# Reading a minibinder's interface with a DUF4352 protein

The target is a DUF4352 domain-containing protein from the Mycobacterium simiae complex, possibly a single domain of it. Every structure and binding outcome here comes from computational prediction, not measurement.

Target sequence: MVVLGFIGIAVLVDIGEHHSDATFTPRPNPTSDAGSTNQAVSDGTLTFTVTGVEEENSLGVSKPRGRFVIVDVTVKNTSKQEHTFQVNDQMLIGSNGAKYRADWLAATSINNENTLLLTLGPGFSAKYRLPFDLPSDIGPAKIELHDSALSGGATVKLS

Starting design, an 87-residue minibinder: MSYYEDLFDRLLYDMRRYIREYARTGDEEYFDRVIELMRRFFDELGDYRDSPDFSERNYDYYYREIQDLMREFVRVLREVERRRRRR

The two are predicted to dock like this:
């Protein structure tokens, strides 16, 4: 694992949630549908809570073709092993139904340096801001959050 | 051997070349080319995932390769910015 060399991460002491995270661990409801903002959803080893959506016209050196929609997410490692959250795995689903990959360069401007990869020890959590370049006439409908590139993902409604 | 392996190898080669040229010249055209090729690389990884030629081992290999290159590009980006600020 070479990812640790580039992570300016909040790998905190293991004081994350107290006893367990059962309070905010979503039960995988029989629905394969989207969760809601401020509701924890899980994909494999990671649990995600979307806490906000903002818009910006530019972020650092990154120039959007439309505008940046920024999705604020709390990422928690609910597994027993170290796990890495990767910006490039995350997708936004627009009001047009299209998928937009997170803009990794913009992410380096609005998160800590070298946070393309957010490595979390077991039980730790951190906040991350995910920028997406969306055309001006397309609204953010859902976000699809992944614990890995090949995972099925967990979907959260943003409306 | 596979069509996608040749494609990924060529995209990585081109990105490395453009990163070197950006590092040497500071010319924003090379910066733009790197960004475009990285976006294409991820799109092609998605297509590869759904292809009959998909191999999880190859996918993981190329995903690690592009991540390493992205980290290198960020280092180059900062070096170019530092040279410009000295002027």
């Amino acid at each position: 694992m070479v990812v640790l060399g580039f992570i300016g991460i909040a790998v905190l002491v293991d004081i994350g949630e107290h006893h367990s995270d059962a309070t905010f661990t979503p039960r995988p409801n029989p629905t394969s549908d989207a969760g809601s903002t401020n509701q924890a959803v899980s994909d494999g080893t990671l649990t995600f809570t979307v806490t906000g959506v903002e818009e910006e016209n530019s972020l650092g050196v990154s120039k959007p073709r439309g505008r940046f929609v920024i999705v604020d997410v709390t990422v928690k490692n609910t597994s027993k092993q170290e796990h890495t959250f990767q910006v490039n795995d995350q997708m936004l689903i627009g009001s047009n139904g299209a998928k937009y990959r997170a803009d990794w360069l913009a992410a380096t401007s609005i998160n800590n340096e070298n946070t393309l990869l957010l490595t979390l020890g077991p039980g730790f959590s951190a906040k991350y801001r995910l920028p997406f370049d969306l055309p001006s006439d397309i609204g953010p409908a859902k976000i699809e959050l992944h614990d890995s590139a090949l995972s099925g993902g967990a979907t959260v409604k943003l409306s | 051997m596979s069509y996608y392996e040749d494609l990924f190898d060529r995209l990585l080669y081109d990105m490395r070349r453009y990163i070197r040229e950006y590092a040497r010249t500071g010319d924003e055209e090379y910066f733009d080319r790197v960004i475009e090729l990285m976006r294409r690389f991820f799109d092609e990884l998605g297509d590869y995932r759904d292809s009959p030629d998909f191999s999880e081992r190859n996918y993981d290999y190329y995903y690690r390769e592009i991540q390493d290159l992205m980290r290198e590009f960020v280092r180059v980006l900062r070096e170019v910015e530092r040279r410009r600020r000295r002027r």

The binder meets the target mainly through its second and third helices. On helix 2, Phe31 and Ile35 rest on target Leu105, Met38 on Trp104, and Phe42 on Asn88 and Arg101. Binder Arg49, Phe54, Glu56 and Tyr59 gather around Leu150 in a target loop. Along helix 3, Tyr63 and Gln67 hydrogen-bond to target Asp89 and Gln86, Met70 and Phe73 lie against Trp104, and Arg78 forms a salt bridge with Glu113.

Each mutant is built from, and compared with, the best design so far, called the incumbent. Replacements are always in the binder.

## Helix 3 and the target's Leu150 loop

Binder Asp60, on helix 3, only grazes target Leu150. What does D60W do to affinity for the target?

Prediction: It raises it. The pose shifts, and Trp60 lies against both Ala149 and Leu150. A broad ring probably covers these nonpolar side chains better than a short, charged carboxylate can. This mutant becomes the incumbent.

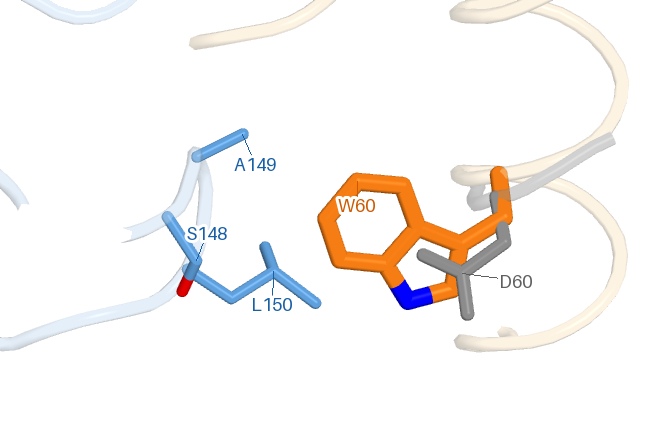
D60W beside target Ser148, Ala149 and Leu150, with the old side chain gray, the new one orange and target residues blue. Throughout, dashed lines are the polar contacts of just the one model drawn; a bond that most other predictions lack is treated as absent in the text.

Binder Arg75, further along helix 3, has no lasting contact with the target. Would R75A count as an affinity-maturing change?

Prediction: No, affinity stays about flat. The pose moves, but Ala75 makes no consistent contact either, so the arginine seems to contribute little. The incumbent stays.

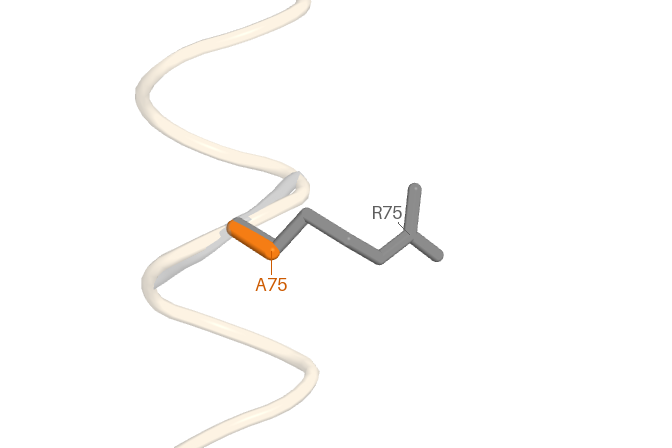
R75A, with the old binder overlaid on the new pose and no target residue near enough to draw.

In the incumbent, Tyr59 touches target Leu150, while Tyr63 rests on Ala149 and hydrogen-bonds to Asp89. True or false: Y59R+Y63W would cost the binder some of its binding.

Prediction: True, much binding is lost. No reliable pose emerges, and the mutant is set aside. Arginine brings charge to a nonpolar patch, and tryptophan lacks tyrosine's hydroxyl; either or both could be responsible.

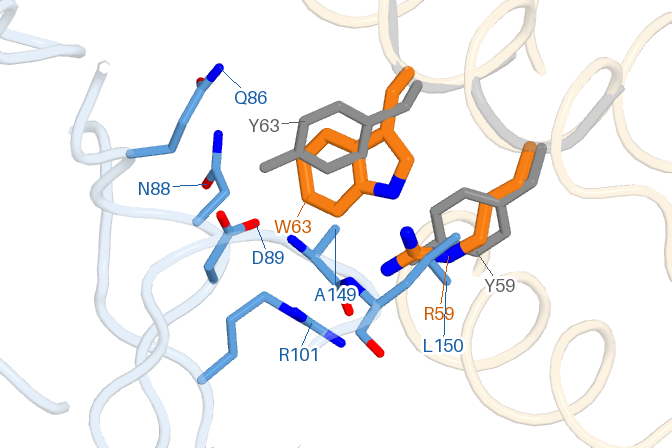
Y59R+Y63W overlaid on the earlier pose, near target Gln86, Asn88, Asp89, Arg101, Ala149 and Leu150.

Binder Phe31, on helix 2, leans on target Leu105, and Trp60 covers Ala149 and Leu150. Would you keep the F31T+W60Q mutant or drop it?

Prediction: Drop it; binding suffers. The binder cannot be placed with confidence. Both replacements trade an aromatic ring for a smaller polar group, which plausibly uncovers the target's leucines, but their effects cannot be separated.

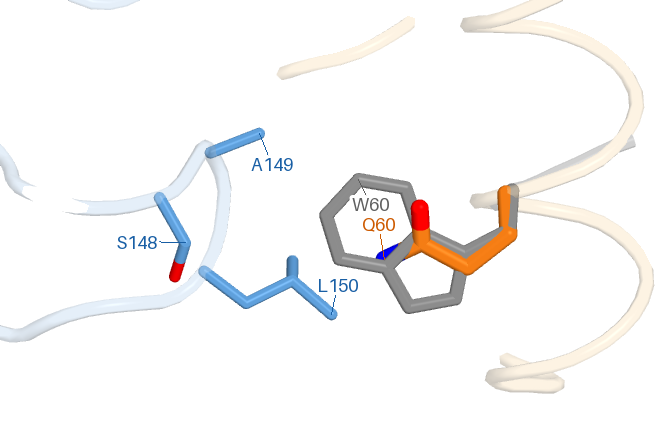
W60Q overlaid on the earlier pose, beside target Ser148, Ala149 and Leu150.

Binder Tyr59 touches target Leu150, and Phe73, later in the same helix, touches Trp104. What does Y59W+F73Y do to affinity?

Prediction: It leaves it about unchanged. In a shifted pose, Trp59 reaches Ala149 as well as Leu150, Tyr73 stays on Trp104, and binder Ile35 picks up a contact with Leu105. Both positions remain aromatic, which may be why the pair is tolerated. The incumbent holds.

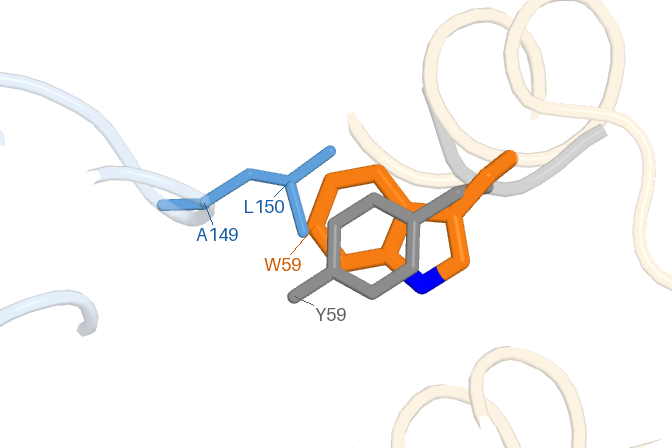
Y59W next to target Ala149 and Leu150.

## The binder's loop and the length of helix 3

Phe54, in the loop between binder helices 2 and 3, now just brushes target Leu150. Would F54L mature affinity?

Prediction: No, it erodes affinity. Leu54 has no persistent target contact, and as the pose shifts, binder Arg49 loses its hydrogen bond to the Leu150 backbone. New contacts of binder Tyr63 with Gln86 and Val74 with Glu113 evidently do not compensate. The ring may help position Arg49, so Phe54 is kept.

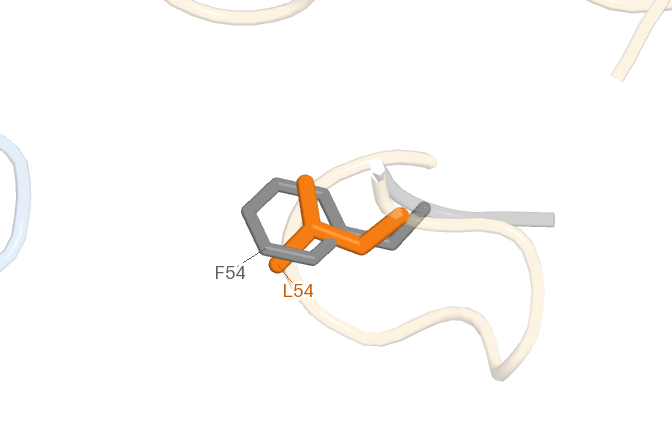
F54L, with the old binder overlaid on the new pose and no target residue within drawing range.

Binder Glu56, early in helix 3, lies against target Leu150, and Phe73 against Trp104. True or false: E56S+F73N would weaken binding.

Prediction: True, and by a large margin. The mutant finds no dependable pose and is discarded. Both replacements shorten a contacting side chain, and serine and asparagine favor helices less than the residues they replace. Lost packing or a less stable helix could explain the result.

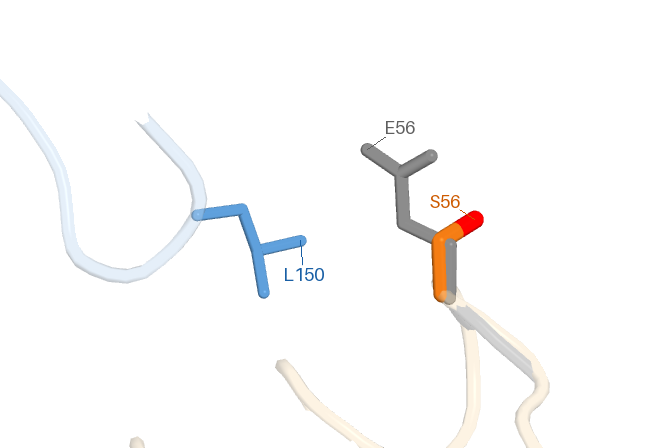
E56S overlaid on the earlier pose, beside target Leu150.

Binder Tyr59 sits on target Leu150, while Arg71, also on helix 3, only skims Leu116 and Leu117. Would you keep or drop Y59V+R71N?

Prediction: Drop it; binding is weaker. Its placement on the target is uncertain. Valine may be too short to reach Leu150, and polar asparagine offers little to two leucines, though neither replacement is tested alone.

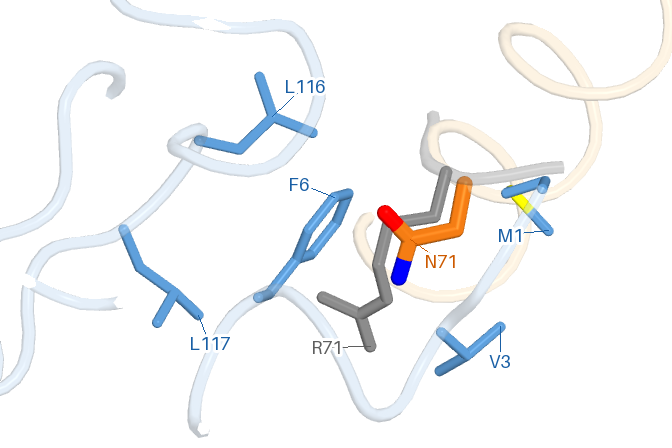
R71N overlaid on the earlier pose, with target Leu116, Leu117, Met1, Val3 and Phe6.

Binder Tyr63 hydrogen-bonds to target Asp89 and touches Ala149; Met70 nestles among Asn88, Trp104 and Leu116. What does Y63L+M70F do to affinity?

Prediction: It lowers it sharply. No trustworthy pose is found, and the incumbent stands. Leucine cannot hydrogen-bond to Asp89, and a rigid phenyl ring may fit badly where flexible methionine sits. The loss cannot be assigned to just one of them.

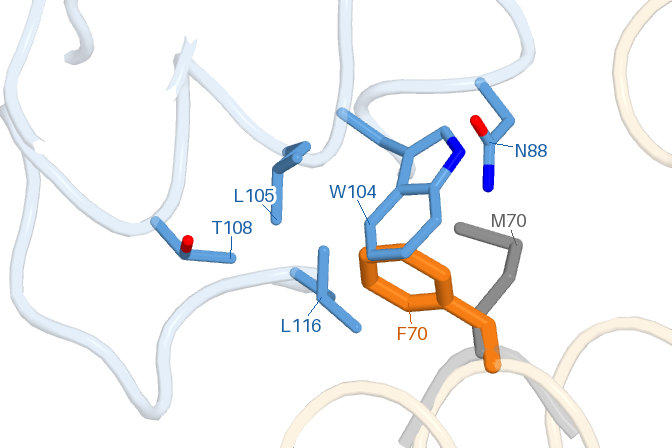
M70F overlaid on the earlier pose, among target Asn88, Trp104, Leu105, Thr108 and Leu116.

## The side chains facing Ala149 and Asp89

Binder Tyr59 still contacts target Leu150, and Arg75 makes no regular contact. Is Y59F+R75N an affinity-maturing change?

Prediction: Yes, it matures affinity. The pose adjusts, with Phe59 against both Ala149 and Leu150 and Asn75 still free of the target. A ring without a hydroxyl may suit this nonpolar loop better. The contacts point toward position 59, but a contribution from Asn75 cannot be excluded. Both replacements enter the new incumbent.

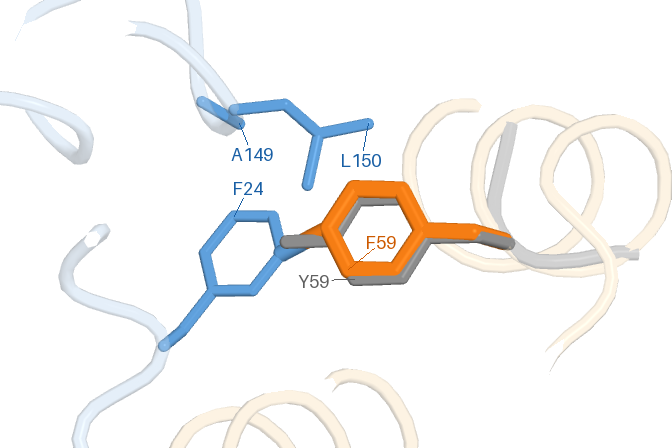
Y59F near target Phe24, Ala149 and Leu150, with the old binder overlaid on the new pose.

Binder Tyr63 now lies against target Gln86 and Ala149 and hydrogen-bonds to Asp89. True or false: Y63F would cost the binder some binding.

Prediction: True, and the loss is large. Phe63 keeps the Gln86 and Ala149 contacts in a shifted pose, but the bond to Asp89 is gone. Since only a hydroxyl is removed, that bond is very likely important, which also fits the poor showing of the mutants carrying Trp63 or Leu63. Tyr63 stays.

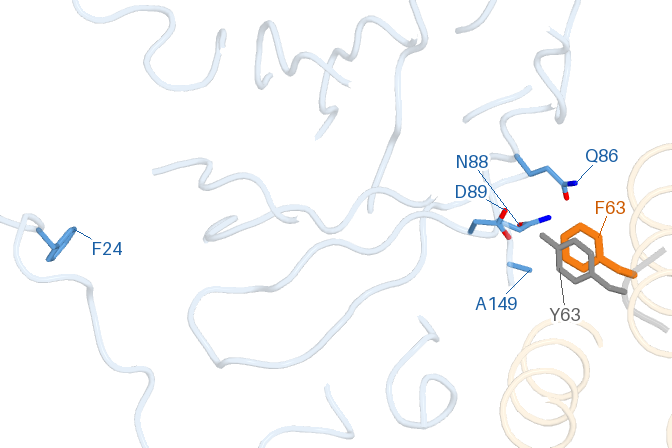
Y63F among target Phe24, Gln86, Asn88, Asp89 and Ala149.

Binder Phe59 covers target Ala149 and Leu150. Arg78, late in helix 3, now touches and hydrogen-bonds to Asn114. Would you keep F59Y+R78K or drop it?

Prediction: Drop it; binding declines. The pose moves, and Tyr59 retains both loop contacts, while Lys78 loses the hydrogen bond and scarcely reaches Asn114. Lysine's single amino group may substitute poorly for arginine's broad guanidinium, and the restored hydroxyl at 59 may also hurt.

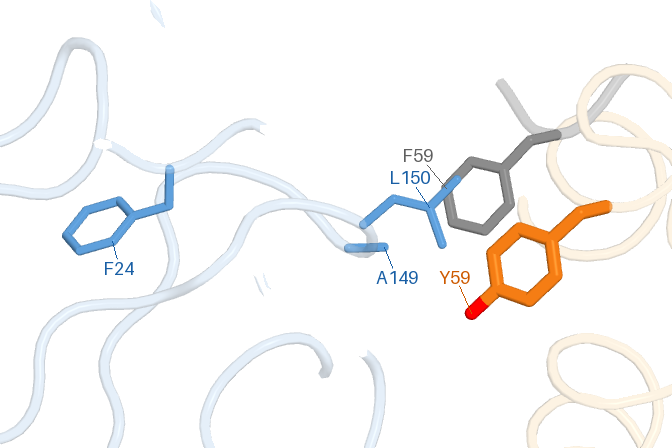
F59Y beside target Phe24, Ala149 and Leu150.

## The target surface around Trp104 and Leu116

Binder Arg71 makes only glancing contact with target Leu116 and Leu117. What does R71F do to affinity?

Prediction: It raises it. With a shift in pose, Phe71 settles against both leucines. A nonpolar ring probably buries their surface better than a flexible, charged side chain does. This mutant takes over as the incumbent.

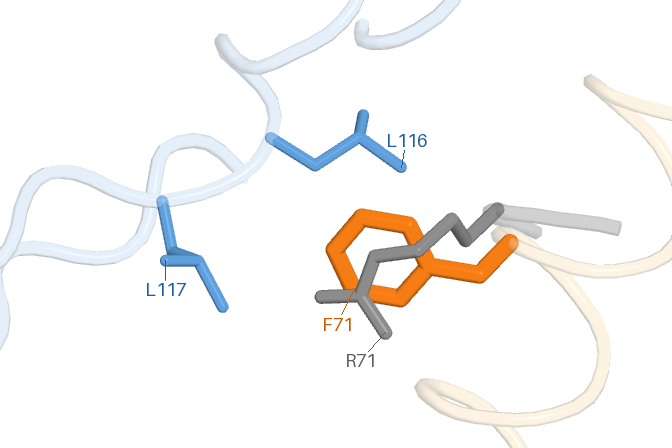
R71F next to target Leu116 and Leu117.

Binder Met38, on helix 2, touches target Trp104. Met70, on helix 3, contacts Asn88, Trp104 and Leu116. Would M38F+M70Q be considered affinity-maturing?

Prediction: Yes, it matures affinity greatly. Phe38 lies against Trp104, while Gln70 keeps the Trp104 and Leu116 contacts and hydrogen-bonds to Asn88. The pose shifts, and binder Tyr63 also meets Asn88. Ring-to-ring packing and an amide of roughly methionine's length could both help, so the credit belongs to the pair, which is carried into the incumbent.

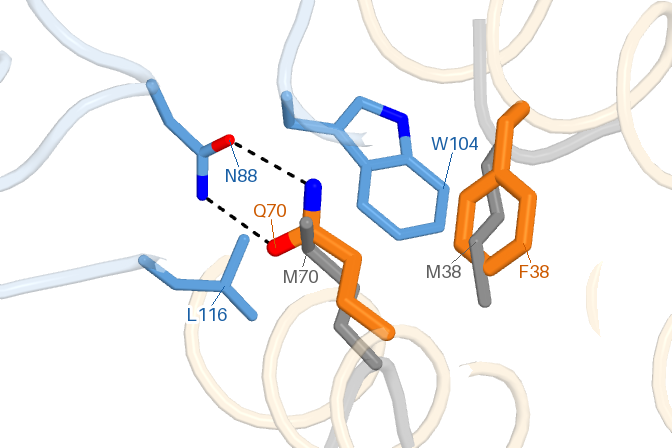
M38F+M70Q with target Asn88, Trp104 and Leu116.

Binder Val74, on helix 3, lightly touches target Trp104 and Thr108. True or false: V74L would cost the binder some binding.

Prediction: False; binding is retained at about the same level. In a shifted pose, the longer Leu74 presses on Trp104, Thr108 and Leu116. The contacts do not explain why this brings no gain. Val74 remains.

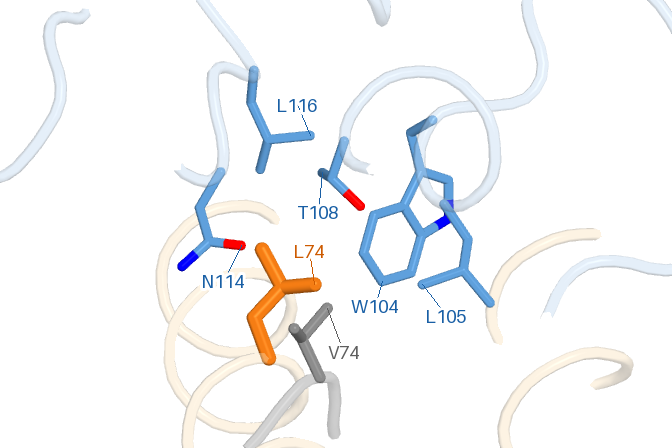
V74L among target Trp104, Leu105, Thr108, Asn114 and Leu116.

## The whole interface

The best design overall carries M38F+Y59F+D60W+M70Q+R71F+R75N. It is predicted to bind far better than the starting design, with a confidently modelled interface.

Final sequence: MSYYEDLFDRLLYDMRRYIREYARTGDEEYFDRVIELFRRFFDELGDYRDSPDFSERNFWYYYREIQDLQFEFVNVLREVERRRRRR

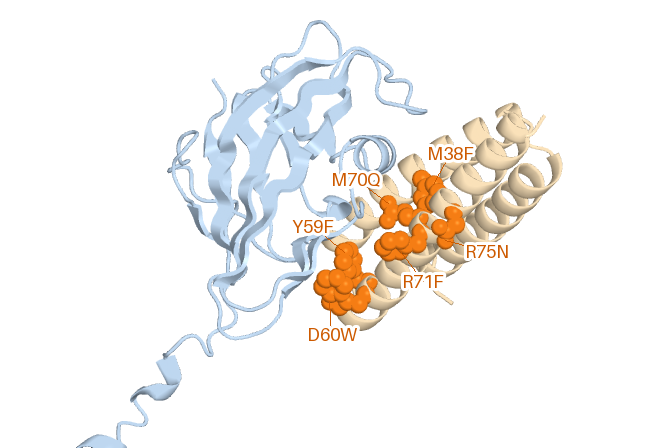
The final complex, with the target pale blue, the binder pale orange and side chains that differ from the start as orange spheres.

The predictions favor aromatic cover for the target's nonpolar patches. Binder Phe59 and Trp60 lie over Ala149 and Leu150, Phe71 over Leu116 and Leu117, and Phe38 against Trp104. Phe31 and Ile35 on target Leu105, and Phe42 on Asn88 and Arg101, complete the contacts of that helix face. Positions 60 and 71 have the clearest support, since each was changed alone.

Between the patches, the predictions favor well-placed hydrogen bonds, above all from binder Tyr63 to target Asp89. Gln70 bonds to Asn88, Gln67 to Gln86, and Arg49 to the backbone of Ala149 and Leu150, perhaps helped by Phe54.

They disfavor removing the hydroxyl at binder position 63 or the ring at 54 and, less certainly, placing smaller or polar residues at 31, 59, 60, 71 or 73 where aromatic rings can sit. Binder Arg39 lies near the like charge of target Arg65, an untested possible liability. Extra contact is not always rewarded, as Leu74 shows, and the predictions favor matching each side chain to the chemistry directly opposite it.